# Minibinder design against cytochrome c oxidase subunit 2

The target is cytochrome c oxidase subunit 2 from Acidobacteriota.

Target sequence: MAPLRYVYVLCLAVISMGQAAPAPPPGQPPPGAPTRRIVRISAERFVFFPSRITILAGEEVEFRIKSDDTSHGFRVVGGDVNIAIPKRGKGEATVVVRLQDTGRYRFECSRMCGAGHNFMRGELIVREADGRSTP

Starting binder sequence: DFFRDYFRRHSDNPEYRLLGEMYEDALRKTGSEERAGAIIYMIIEKMYRHARRAGMPEEKDYRDFLRDYRREFGQ

All structures and outcomes here come from a computer model and, however plausible, have not been checked by experiment.

## The target's Val47–Phe49 strand and Phe119 loop

Step 1 is Met47Gln, in the binder's helix 3, where methionine rests against the target's Val47 and Ser51. Predicted binding is stronger, and this design becomes the incumbent, the best so far. Glutamine keeps the Val47 contact and hydrogen-bonds to the backbone of the target's Phe48. Its amide probably helps by pairing with a backbone group that methionine cannot satisfy.

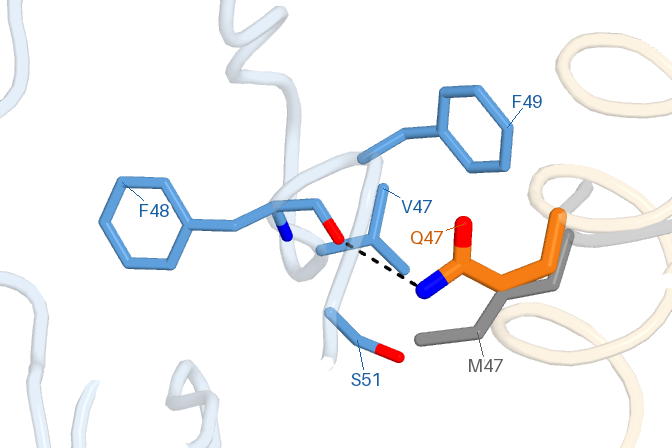
Met47Gln beside the target's Val47, Phe48, Phe49 and Ser51, with the old side chain gray, the new one orange and target residues blue. The close-ups each come from a single predicted structure, whose polar contacts are dashed; the text counts only contacts that most of the models share.

Step 2, Lys29Arg, changes a helix 2 lysine that lies against the target's Phe119. The design ranks about level with the incumbent, which stays. Arginine touches the target's Asn118 as well as Phe119, but the extra reach appears to add little.

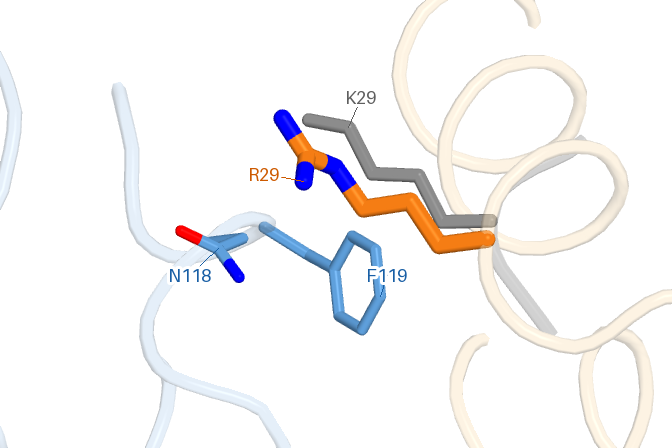
Lys29Arg with the target's Asn118 and Phe119.

## Around the target's Glu44 and Arg52

Step 3 combines Tyr48Ala and His50Asn in helix 3. Tyr48 has no consistent contact with the target, while His50 hydrogen-bonds to the target's Glu44 and sits against its Phe49. The pair scores above the incumbent, and both substitutions are carried forward. Asn50 makes the same contacts as histidine, and Ala48 also stays clear of the target. The contacts do not explain the gain, and neither substitution can be credited alone.

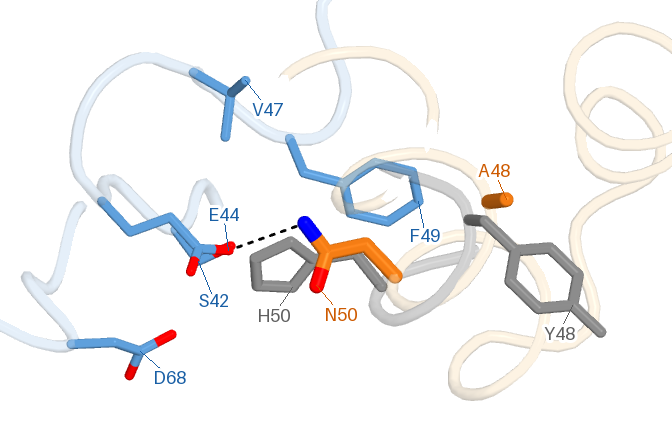
His50Asn and Tyr48Ala, shown with the target's Ser42, Glu44, Val47, Phe49 and Asp68.

Step 4 pairs Arg17Lys with Asn50Val. Arg17, in helix 2, forms a salt bridge with the target's Glu123 while lying near its Arg52 and Arg104; Asn50 touches the target's Glu44 and Phe49. The result ranks far worse and is discarded. The model cannot place this binder reliably, so its contacts are unknown. Valine cannot supply the side-chain hydrogen bond to Glu44, and lysine has less reach than arginine, so either or both could be responsible.

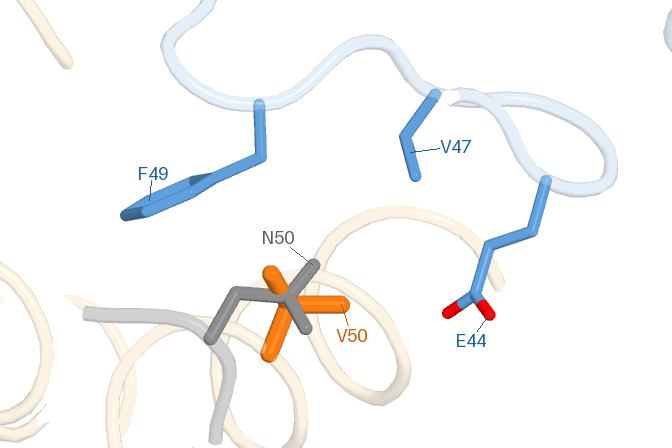
Asn50Val with the target's Glu44, Val47 and Phe49.

In step 5, Glu15Asp shortens a helix 2 side chain that lies along the target's Arg52 and forms a salt bridge with it. Predicted binding is essentially unchanged, and the incumbent stands. Aspartate keeps the salt bridge without the close packing, and the binder's Gln47 loses touch with the target's Phe49. The charge seems to matter more here than the length.

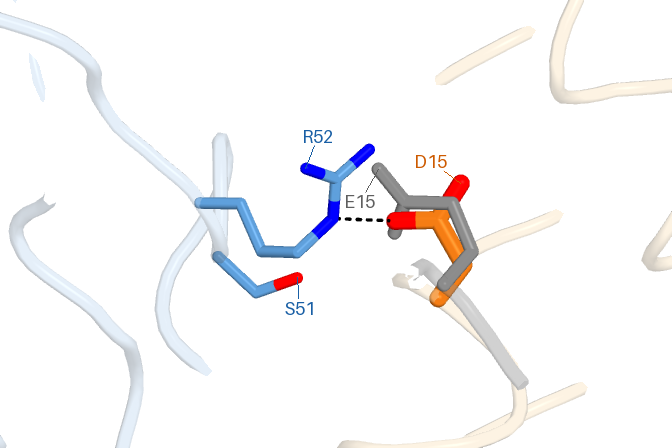
Glu15Asp next to the target's Ser51 and Arg52.

## Charged contacts at the target's Arg104, Glu123 and Glu44

Step 6 makes Glu21Lys and Lys29Arg together in helix 2. Glu21 forms a salt bridge with the target's Arg104 and is close to its Glu123; Lys29 touches the target's Phe119 near Arg121. This design scores far below the incumbent and is dropped. Lys21 pairs with Glu123 but faces the like charge of Arg104, while Arg29 again reaches Asn118 and Phe119. The binder's Arg17 loses its bridge to Glu123, and Glu15 no longer packs against the target's Arg52. Since Lys29Arg was neutral on an earlier incumbent, the charge reversal is the likelier cause.

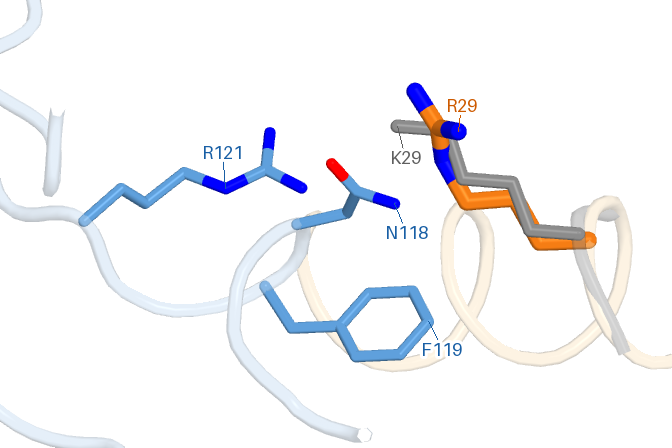
Lys29Arg with the target's Asn118, Phe119 and Arg121.

Step 7 applies Glu21Lys alone, again replacing the salt-bridge partner of the target's Arg104. Predicted binding is much weaker, so Glu21 stays. Lysine sits near Arg104 with no salt bridge of its own, and the binder's Arg17 again loses the target's Glu123. This substitution is thus enough for a large loss, probably because it upsets an arrangement of alternating charges shared between the two proteins.

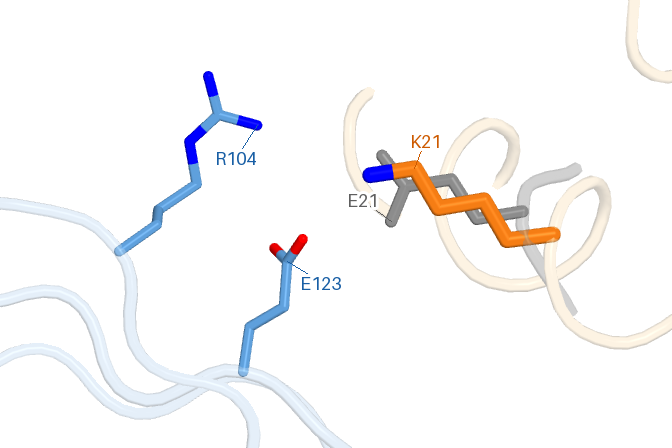
Glu21Lys with the target's Arg104 and Glu123.

Step 8 joins Arg17His and Arg49Lys. The binder's Arg17 forms a salt bridge with the target's Glu123, and Arg49, in helix 3, forms one with the target's Glu44. The combination is computed to be unfavorable and is not kept. His17 only grazes the target's Arg104, and Lys49 finds no lasting partner. Losing the bridges plausibly explains the decline, though their shares cannot be separated.

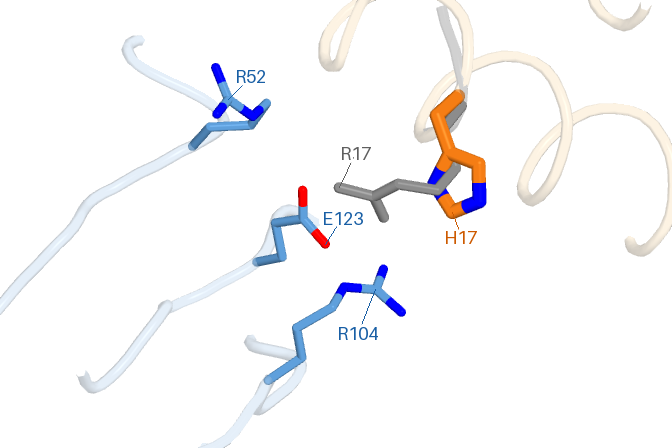
Arg17His among the target's Arg52, Arg104 and Glu123.

## Hydrophobic and charged sites along helices 2 and 3

Step 9, Ile39Asn, puts a polar residue in helix 3 where isoleucine meets the target's Phe119. It scores about the same, leaving the incumbent in place. Asparagine still touches Phe119. The binder's Ile43 gains contact with that ring while Lys29 loses it, and Met42 leaves the target's Phe46. The packing seems able to rearrange at little net cost.

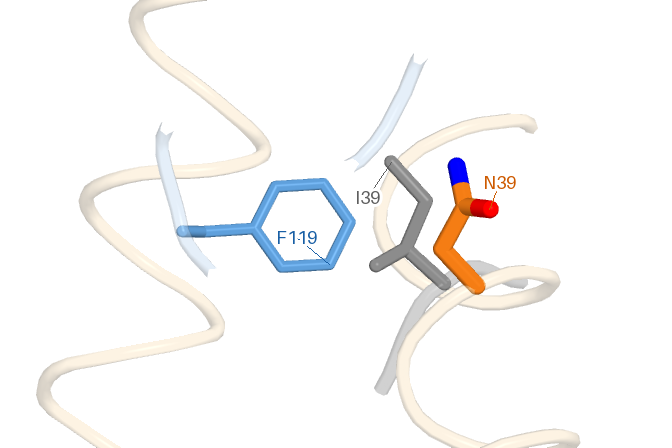
Ile39Asn beside the target's Phe119.

Step 10 is Pro14Met, at the start of helix 2, where proline rests on the target's Arg52. The design ranks worse and is set aside. Methionine also touches Arg52, and the binder's Arg17 is no longer near that residue, which hardly explains the loss. Proline often suits the first turn of a helix, and its rigidity may help position this end.

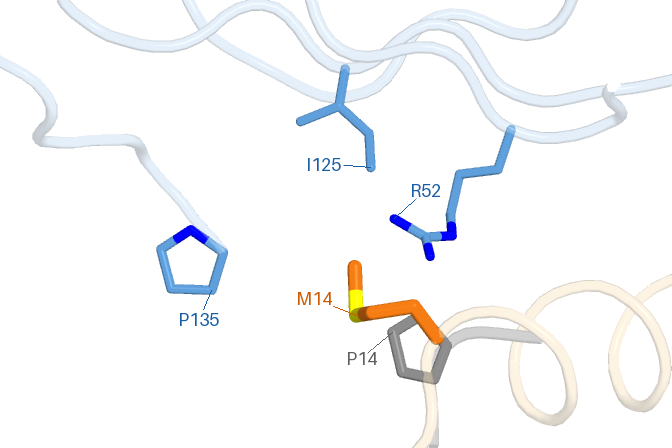
Pro14Met with the target's Arg52, Ile125 and Pro135.

Step 11, Arg49Ala, removes the helix 3 side chain that forms a salt bridge with the target's Glu44. Predicted binding is weaker, and arginine is retained. Alanine makes no stable contact with the target. With no other substitution involved, this suggests that the bridge contributes, and lysine did not maintain it in step 8 either.

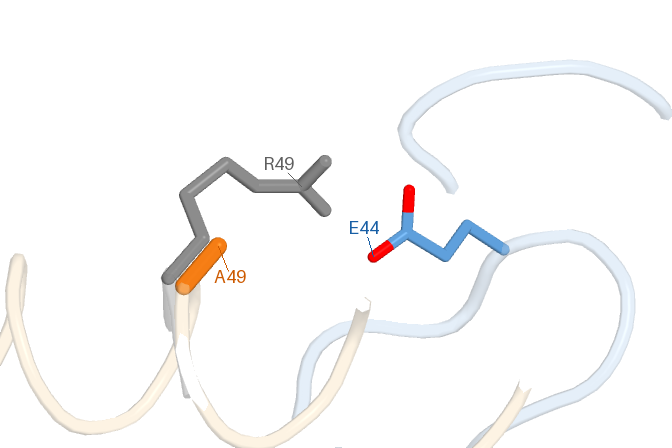
Arg49Ala with the target's Glu44.

In step 12, Leu18Glu replaces a helix 2 leucine that lies against the target's Ser51. The design scores well below the incumbent, a large loss, and is dropped. Glu18 forms a salt bridge with the target's Arg121, and the binder's Glu21 gains one with the target's Arg106, but Arg17 loses its bridge to the target's Glu123. The new charge pairs apparently cannot make up for the lost leucine packing and the disturbed network.

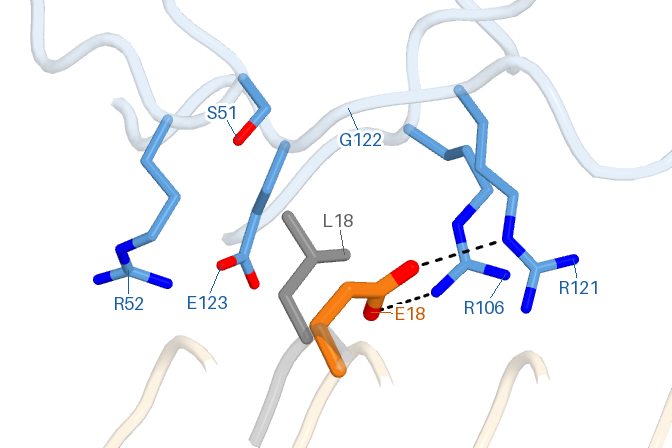
Leu18Glu with the target's Ser51, Arg52, Arg106, Arg121, Gly122 and Glu123.

Step 13, Ile39Glu, places an acid where the binder's isoleucine touches the target's Phe119. Its rank is practically unchanged, so the incumbent remains. Glutamate keeps the ring contact, and its neighbors respond as they did to asparagine: Ile43 gains Phe119, Lys29 loses it, and Met42 loses the target's Phe46. The site appears to tolerate charge as well as polarity.

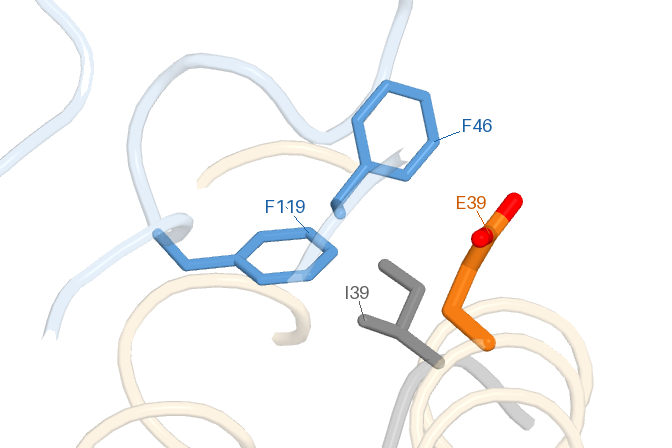
Ile39Glu with the target's Phe46 and Phe119.

## Contacts at the target's Arg52, Phe49 and Phe119

Step 14 combines Pro14Ile and Glu15Tyr. Both original residues lie against the target's Arg52, and Glu15 also forms a salt bridge with it. The pair is computed to be unfavorable and is not adopted. Ile14 still touches Arg52, but Tyr15 only brushes it and the target's Ser51. The binder's Leu18 also loses Ser51, and Gln47 loses the target's Phe49. Removing the acid, the proline or both could account for the result.

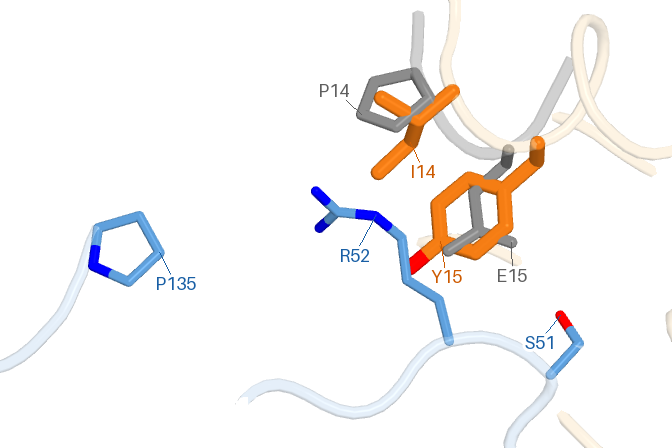
Glu15Tyr and Pro14Ile with the target's Ser51, Arg52 and Pro135.

Step 15 is Ala54Asn, near the end of helix 3, where alanine sits against the target's Phe49. This design ranks worse, so alanine stays. Asparagine touches the same ring, and the contacts alone give no reason for the drop. A larger, polar side chain may suit the aromatic surface less well, and asparagine also favors helices less than alanine does.

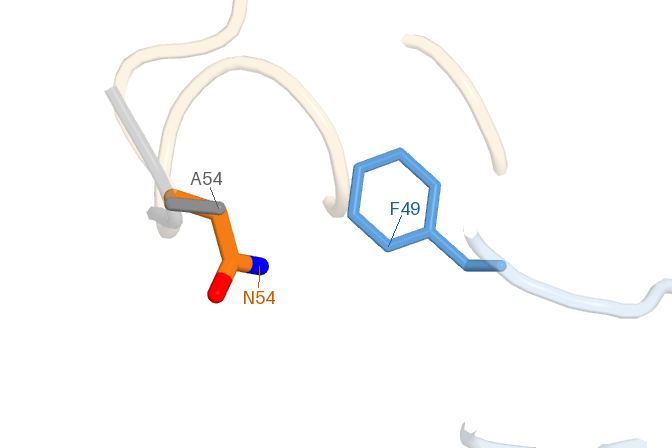
Ala54Asn beside the target's Phe49.

Step 16, Ile39Leu, swaps the binder isoleucine touching the target's Phe119 for its isomer. Predicted binding is stronger, and this design becomes the incumbent. Leucine touches the same ring, with no change in the neighboring contacts. Because asparagine and glutamate did about as well as isoleucine, hydrophobicity alone is an unlikely explanation. Leucine's shape, perhaps aided by its preference for helices, may give a better fit.

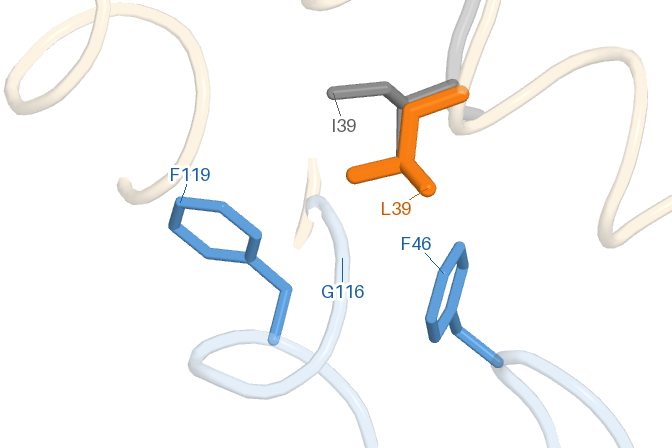
Ile39Leu with the target's Phe46, Gly116 and Phe119.

## The full interface

The best design carries Ile39Leu, Met47Gln, Tyr48Ala and His50Asn. It ranks far better than the starting binder, and the model is confident in its interface.

Final binder sequence: DFFRDYFRRHSDNPEYRLLGEMYEDALRKTGSEERAGALIYMIIEKQARNARRAGMPEEKDYRDFLRDYRREFGQ

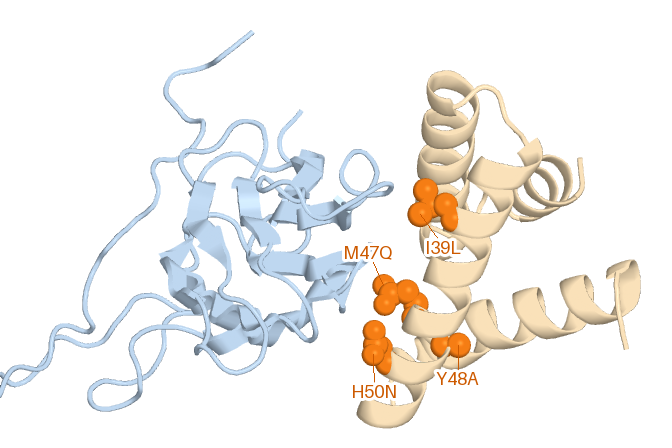
The final complex, with the target pale blue, the binder pale orange and side chains that differ from the start as orange spheres.

Along the target's Glu44–Phe49 stretch, the predictions favor a mix of packing and hydrogen bonding from helix 3. Glutamine at binder position 47 reaches the Phe48 backbone, while Arg49 and a hydrogen-bonding residue at 50 engage Glu44. The binder's Ala51, Ala54 and Met56 surround the target's Phe49, with alanine preferred to asparagine at 54. The binder's Met42, Ile43 and Lys46, none of them varied, complete this side.

At the target's Phe119, leucine is the best residue tried at binder position 39, although polar ones are tolerated, and lysine and arginine do equally well at 29. On helix 2, the predictions favor proline at 14, an acid at 15 for the target's Arg52, and leucine at 18 against its Ser51. They also favor keeping the binder's Arg17 and Glu21 paired with the target's Glu123 and Arg104, although position 17 was never changed alone. The changes they most clearly disfavor are a positive charge at 21, an acid at 18, and the combination of Arg17Lys with Asn50Val.